User: This site asks two things of a binder at once. Oily side chains sit on the target's strands, wanting to be covered, while next to them runs a polar loop rich in asparagine, with positive charges nearby. The target is UPF0250 protein ENI98_02505, from a Gammaproteobacteria bacterium, and the binder is a nanobody, numbered sequentially along its chain.
Target: MSTENTLFEFPCEFPLKVMGRHAGEFENHVRQIVARHVDEAEILESKSRPSNNGNFLSVTVIIQAQSKQQLDRIYLDLNASNAVLMTL
Starting nanobody: QVQLQESGGGLVQAGGSLRLSCAASGRISSDFVMGWFRQAPGKEREFVTAILGDEDVLNYADSVKGRFTISRDNAKNTAYLQMNSLKPEDTAVYYCAGKDLNSSNNRGAFDYWGQGTQVTVSS

Computed backbone of the complex, before any changes:
């Protein structure tokens, strides 16, 4: 979990980084999970980058994070998803 | 089955540099993630960085950005962590970790762990 052992002053811009298989739905799947916990206006940017061999997709969703509890809930849902291979 | 062995830890003065190595024995592919975690006394283990294959750096913890660099030498099946501008707060046991993204239903967790190497940064 990338939020542990760091000091955060909230609110802050926070990059949620996840990796899954390179499938057309993965970026949207990640965005849907994040949207359960973050108002649309506070989802600042969403981008993805395939791995060098093309088999995997790294998705970054930058949010205006409001609290550690919000981040913890997001990571819990991301880690529960079968499509998410890693949270970074 | 993969085994990971860290080396290169030691005592270094603040401001100094150290390079850790993690050698993988066994078969690893370009879809194998190698990473570094660290654990200071009394603290939870924290993510430091990870690389997919030999060139896809996946992330750095904010506390090490600009100071630490991960790389991997395919010929040696070895990942490296170059640690520059070391601070006493970097003192920890550093663990190498690995995950084969093609191994099926294992979500989020790294599959393989080394025994750890101590890094001590004196003030």
How does the starting design meet the site?

Reply: Every structure and binding effect we discuss is computed from structure, not measured, so whether any of these designs really binds is unknown. In the model, the binder's CDR3 residue L101 lies against the target's F56, L85 and M86, and its CDR2 residue L58 covers the target's M19 and L88. On the polar side, the binder's D56 forms a salt bridge with the target's R49, and its E55 hydrogen-bonds to the target's N52. This design is the first reference.

User: Take two CDR2 mutations together, D56T+N59W. Does this candidate gain or lose affinity compared with the reference?

Reply: It is predicted to gain affinity, and it becomes the reference. N59 touches the target's K17 and hydrogen-bonds to the backbone of L88. W59 spreads over the target's K17, V18, S58, M86 and L88, probably because a large aromatic ring covers more oily surface. T56 gives up the salt bridge to R49 but keeps its hold on the target's S51 and N52. The binder also shifts, and D54 now bonds to N52. The two mutations arrive together, so neither can claim the gain.

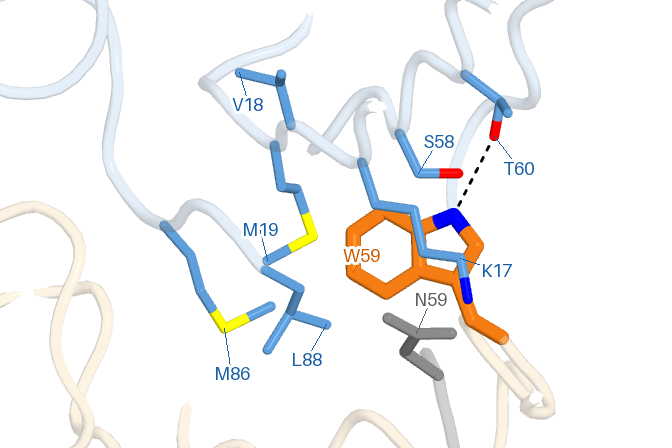
N59W beside target residues K17, V18, M19, S58, T60, M86 and L88, with the old side chain gray, the new one orange and the target blue. Each close-up shows one of several predicted models, with close polar atoms joined by dashes; the text follows the consensus of the predictions, so the two can differ.

User: D54 now sits in CDR2 facing the target's loop. Does D54Q make a better or a worse binder?

Reply: A worse binder, by prediction, so the reference stays. The D54 side chain hydrogen-bonds to the backbone of the target's N52 and N53, and its own backbone bonds to N52. Q54 holds none of this. Glutamine is longer and uncharged, which may suit the spot poorly.

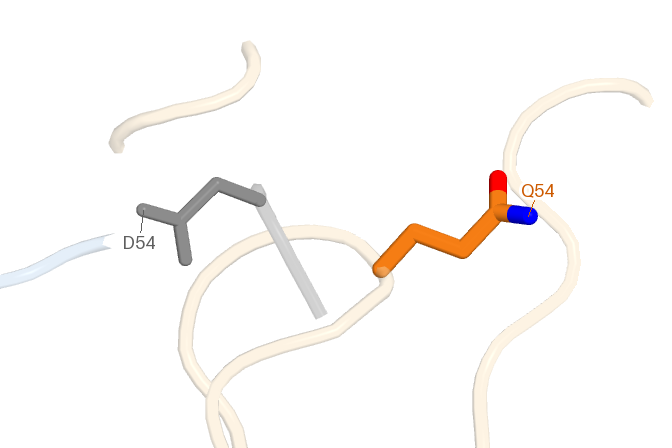
D54Q, with the old binder laid onto the new pose; no target residue is close enough to be drawn.

User: What about D54Y+L101N, one mutation in CDR2 and one in CDR3? Would you expect it to loosen the hold on the target?

Reply: Yes, it is expected to loosen it greatly, and the reference is kept. Y54 makes no lasting contact with the target. L101 touches the target's M19, F56 and L85, whereas N101 keeps only L85, plausibly because a polar side chain is a poor cover for oily ones. The binder shifts as well, and the pair doesn't show how much each mutation costs.

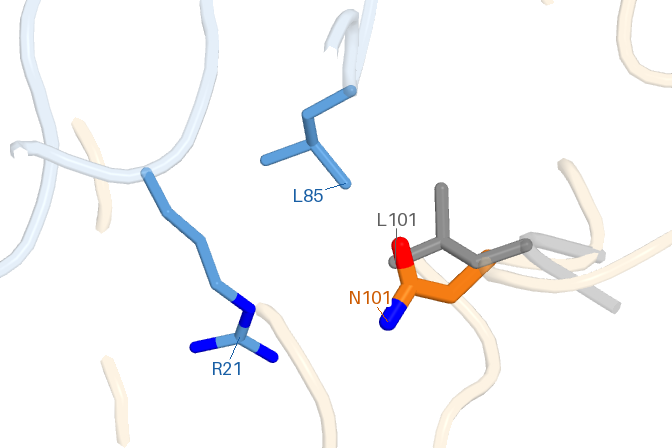
L101N near target residues R21 and L85, with the old binder laid onto the new pose.

User: What verdict would you give D54K, which puts a positive charge at that CDR2 position?

Reply: Unfavourable: predicted binding goes down, and the reference is unchanged. K54 loses all of D54's bonds to the target's N52 and N53. The T56 side chain also drops its bond to N52. A long, positive side chain is probably no substitute for a short, negative one here.

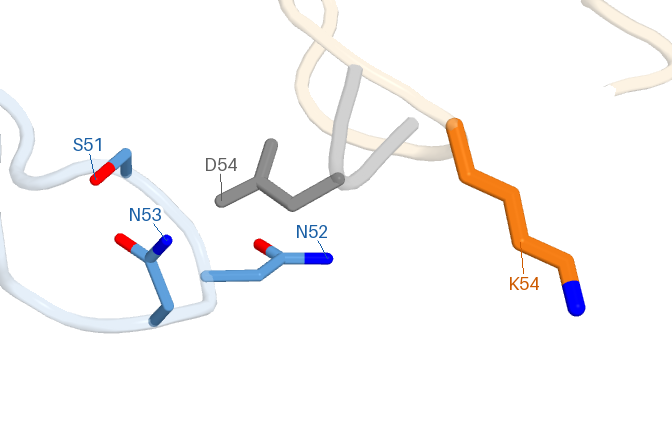
D54K near target residues S51, N52 and N53.

User: D54E keeps the negative charge and lengthens the side chain. Does it gain or lose affinity?

Reply: It is predicted to lose affinity, so D54 stays in the reference. E54 finds no stable partner on the target, and the contacts with N52 and N53 disappear. Charge alone seems not to be enough; the extra length may be what hurts.

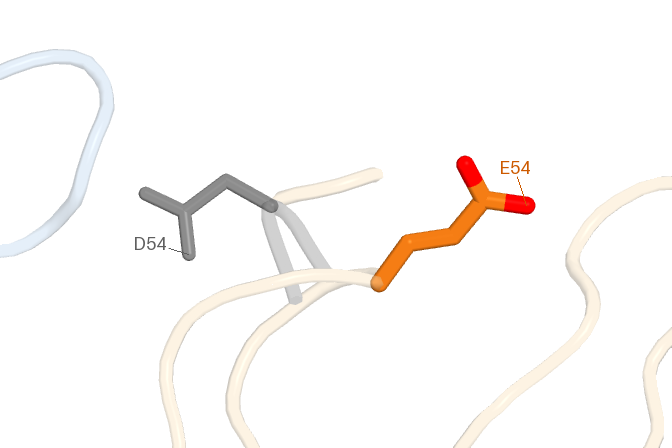
D54E, with the old binder laid onto the new pose; no target residue is close enough to be drawn.

User: Now N102R, in CDR3. Is the candidate a better or a worse binder?

Reply: Neither; it is predicted to stay comparable, and the reference is not replaced. N102 hydrogen-bonds to the target's R21, and R102 does not, perhaps because two positive side chains repel. Elsewhere the binder's R107 picks up the target's N79 and V84, while L101 leaves L85. These changes may offset one another.

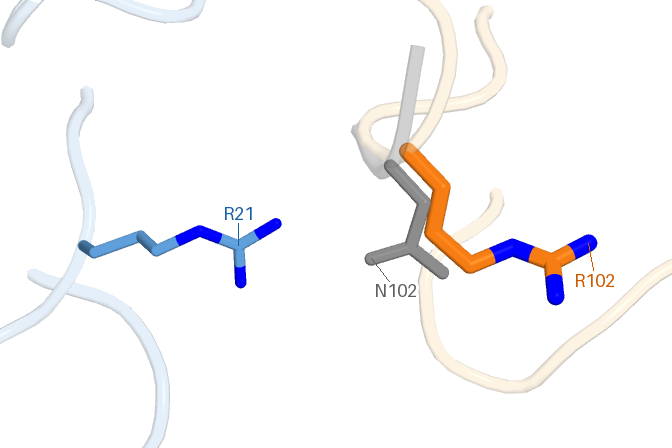
N102R near target residue R21.

User: Would V33H+L58S, one mutation in CDR1 and one in CDR2, loosen the hold?

Reply: Yes, by a wide margin in the predictions, and the reference remains. V33 rests on the target's M86 and L58 on its M19. With H33 and S58 the model no longer settles on a reliable placement, so new contacts can't be read. Both mutations swap an oily side chain for a more polar one, which likely weakens the cover over the methionines, but their shares can't be separated.

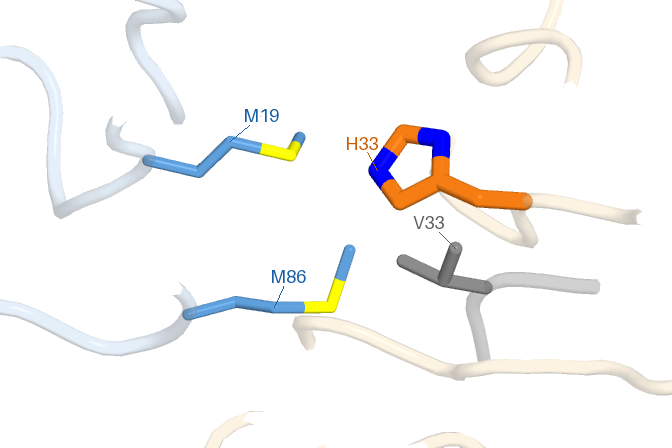
V33H near target residues M19 and M86.

User: What verdict does D54G get, with the side chain removed altogether?

Reply: Unfavourable; binding is predicted to fall, and the reference holds. G54 keeps the backbone hydrogen bond to the target's N52 but loses every side-chain bond to N52 and N53. That suggests the backbone contact can't do the job without the acidic side chain.

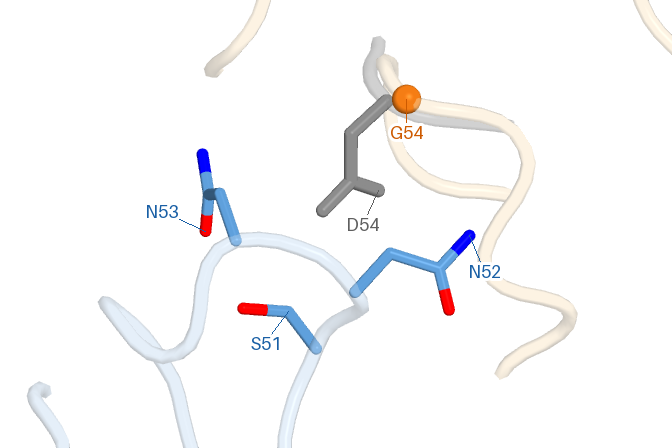
D54G near target residues S51, N52 and N53.

User: In CDR3, R107 hydrogen-bonds to the backbone of the target's S81 and touches N82. Does R107P gain or lose affinity?

Reply: It is predicted to gain affinity, and R107P joins the reference. P107 lies against the target's N79, V84, L85 and M86, and its backbone pairs with that of T87. A compact, uncharged side chain probably suits this largely oily patch better than a long, charged one.

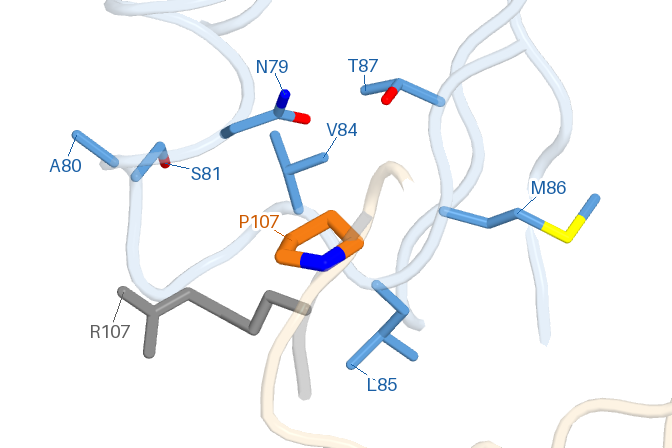
R107P near target residues N79, A80, S81, V84, L85, M86 and T87.

User: Next comes T56L+P107E, in CDR2 and CDR3. Better binder or worse?

Reply: A much worse binder, according to the predictions, and the reference stands. L56 still touches the target's S51 but loses both hydrogen bonds to N52, as an oily side chain must. E107 keeps none of P107's contacts. D54 also loses its side-chain bonds to the target's loop. The drop belongs to the pair, not to either mutation alone.

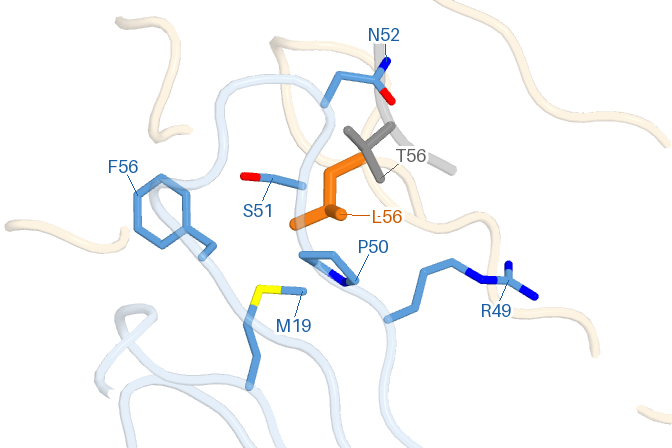
T56L near target residues M19, R49, P50, S51, N52 and F56.

User: Would D54S, small and polar, loosen the hold?

Reply: Yes, the modelled hold loosens greatly, and the reference keeps D54. S54 makes no steady contact with the target, and T56 loses its side-chain bond to N52. Serine is short but carries no charge, so shortness alone appears insufficient. The contacts don't explain why it fares worse than glycine.

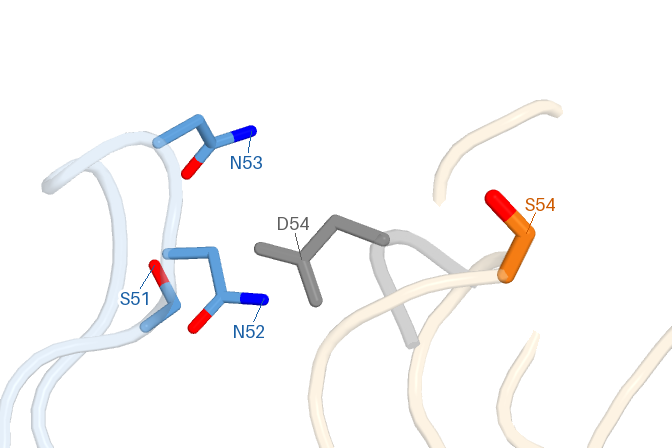
D54S near target residues S51, N52 and N53.

User: What verdict would you give G53S, right beside D54 in CDR2?

Reply: Favourable; predicted binding goes up, and G53S enters the reference. Neither G53 nor S53 touches the target steadily. The changes are indirect: W59 reaches the target's M19 but leaves S58, and L101 now covers L85 and M86 as well. Why serine should bring this about isn't clear from the contacts.

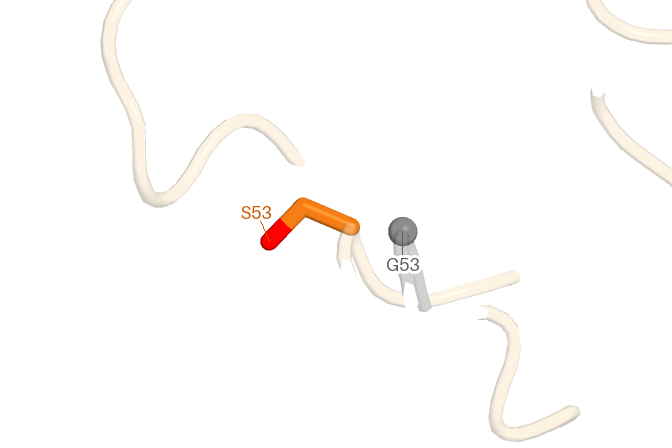
G53S in CDR2; no target residue is close enough to be drawn.

User: L101 in CDR3 now touches the target's M19, F56, L85 and M86. Does L101Y gain or lose affinity?

Reply: It is predicted to lose affinity, so the leucine stays. Y101 still meets M19, F56 and L85 but not M86, and the binder's D31 no longer touches F56. Tyrosine is bulkier and has a polar hydroxyl, which may fit this oily pocket less well.

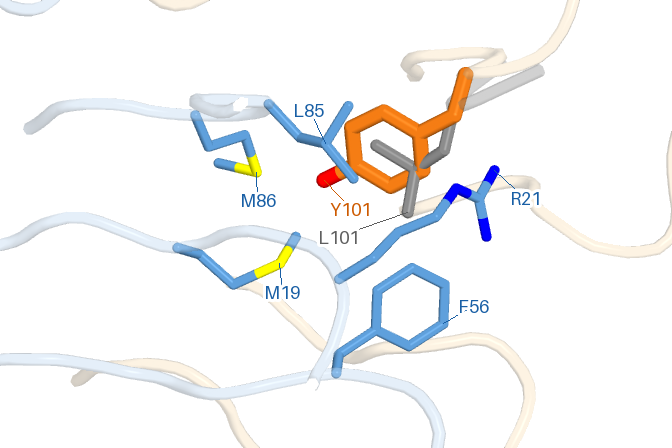
L101Y near target residues M19, R21, F56, L85 and M86.

User: And L101H at the same position: a better or a worse binder?

Reply: A far worse one in the predictions, and the reference doesn't change. H101 keeps the target's L85 and M86 but loses M19 and F56. N102 also drops its hydrogen bond to the target's R21. Histidine's polar ring is probably a poor match for oily neighbours.

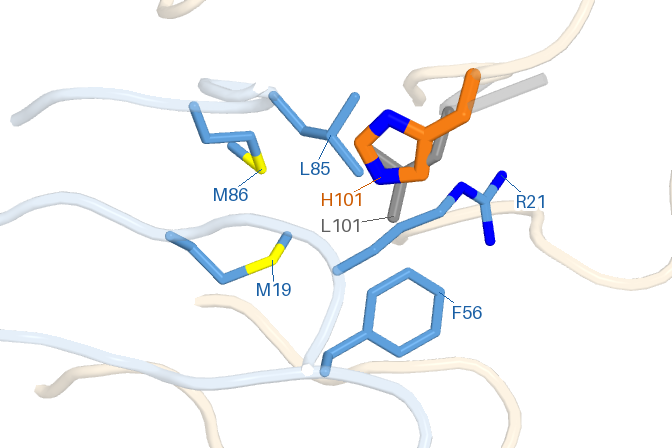
L101H near target residues M19, R21, F56, L85 and M86.

User: Would L58F, in CDR2, loosen the hold?

Reply: No, the hold is predicted to be about the same, and the reference keeps L58. The leucine touches the target's M19 and M86, and its backbone bonds to R49. F58 gives up M86 and that bond, but stays on M19 and adds R49, P50, S51 and S58. The larger ring's extra reach seems to balance the losses.

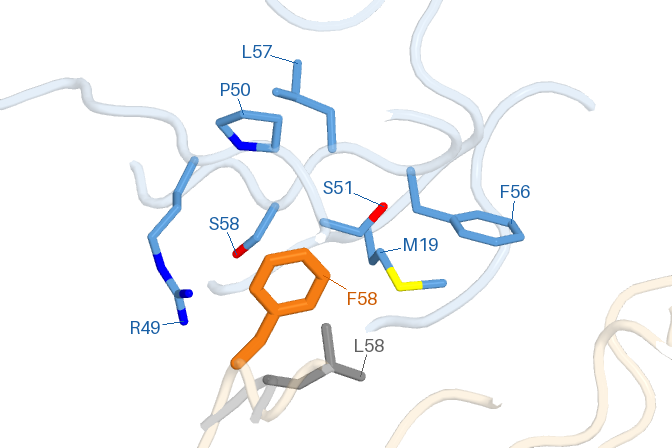
L58F near target residues M19, R49, P50, S51, F56, L57 and S58.

User: What verdict for L52W+W59F, both in CDR2?

Reply: Unfavourable; binding is predicted to go down, and the reference is retained. W52 adds the target's M19 and S51 to L52's contact with F56. F59, however, keeps only K17 and L88, losing V18, M19 and M86, perhaps because its ring is smaller than tryptophan's. With both mutations present, the blame can't be assigned.

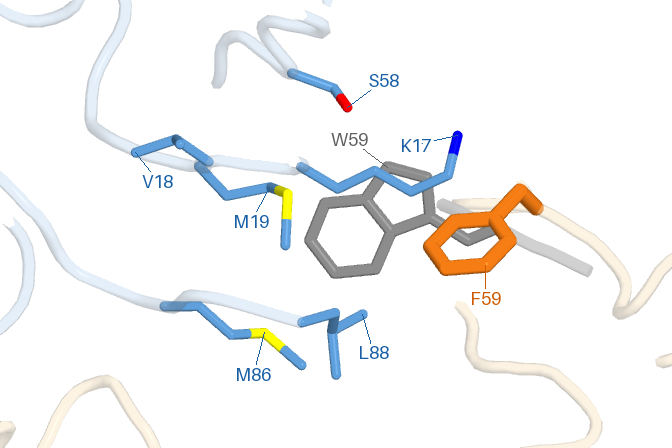
W59F near target residues K17, V18, M19, S58, M86 and L88.

User: W59N restores the starting residue at that position, by itself. Does it gain or lose affinity?

Reply: It is predicted to lose affinity, so W59 remains in the reference. N59 touches only the target's K17, while W59 also covers V18, M19, M86 and L88. A small polar side chain likely leaves that oily surface exposed. Here the loss does belong to this one position.

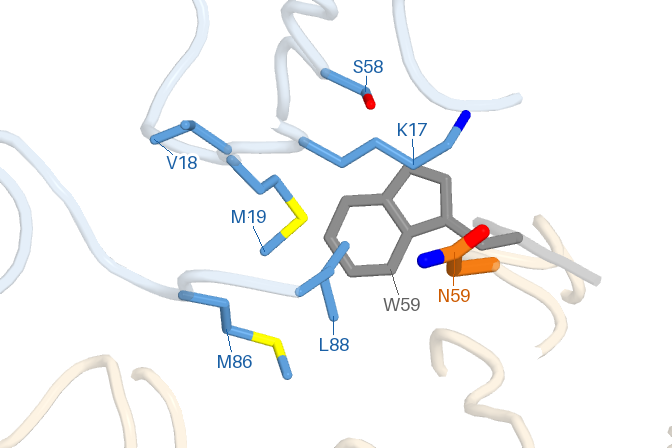
W59N near target residues K17, V18, M19, S58, M86 and L88.

User: Does L52W+D54T, again within CDR2, make a better or a worse binder?

Reply: A far worse binder, by prediction, and the reference is untouched. W52 gains the target's M19, S51 and S58, yet T54 keeps only a touch on N53 and loses D54's hydrogen bonds to S51, N52 and N53. Threonine lacks the negative charge, which may matter here, though the pair leaves each mutation's share open.

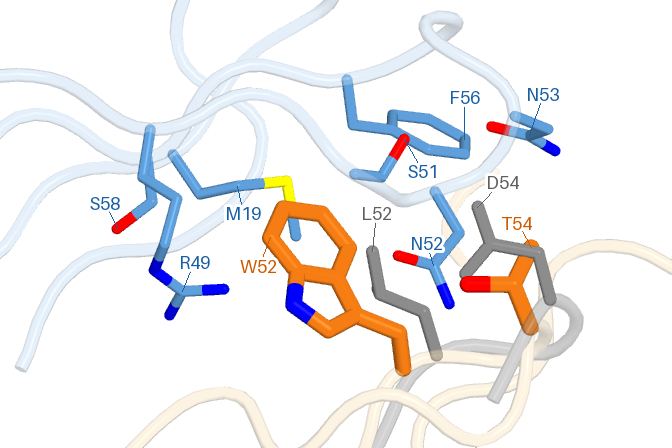
L52W+D54T near target residues M19, R49, S51, N52, N53, F56 and S58.

User: So which design comes out best overall?

Reply: The current reference, which carries D56T, N59W, R107P and G53S and is predicted to bind far better than the starting design.
Best design: QVQLQESGGGLVQAGGSLRLSCAASGRISSDFVMGWFRQAPGKEREFVTAILSDETVLWYADSVKGRFTISRDNAKNTAYLQMNSLKPEDTAVYYCAGKDLNSSNNPGAFDYWGQGTQVTVSS

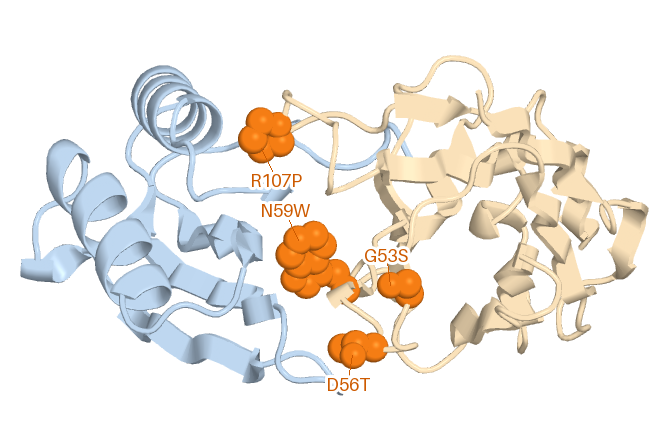
The whole complex, with the target pale blue, the binder pale orange and the side chains that differ from the start shown as orange spheres.

User: What does this target want from a binder, then?

Reply: The predictions favor a short acidic side chain facing the polar loop and oily or aromatic ones over the strands.

At 54, keep aspartate. Q, K, E, G and S each lower predicted binding on their own, and Y and T do so in pairs. Neither charge without the right length nor shortness without charge is enough.

At 59, tryptophan is favored over asparagine, as W59N shows by itself; phenylalanine is tested only alongside L52W. At 101, leucine is the choice to cover M19, F56, L85 and M86 of the target. Tyrosine costs affinity and histidine costs more, while asparagine fails only in a pair. At 58, leucine and phenylalanine look equivalent, and serine is seen only with V33H.

At 107, proline is favored over arginine. Glutamate there looks risky, but it comes with T56L. Threonine at 56 keeps hydrogen bonds to the target's loop, though its own benefit is never isolated. Serine at 53 helps for reasons the contacts leave open, and 102 seems to tolerate arginine.

Avoid putting polar side chains against the oily strands or disturbing D54. Be wary, too, of counting contacts: W52 gains some in both of its candidates, and both are predicted to bind worse, though never with L52W alone.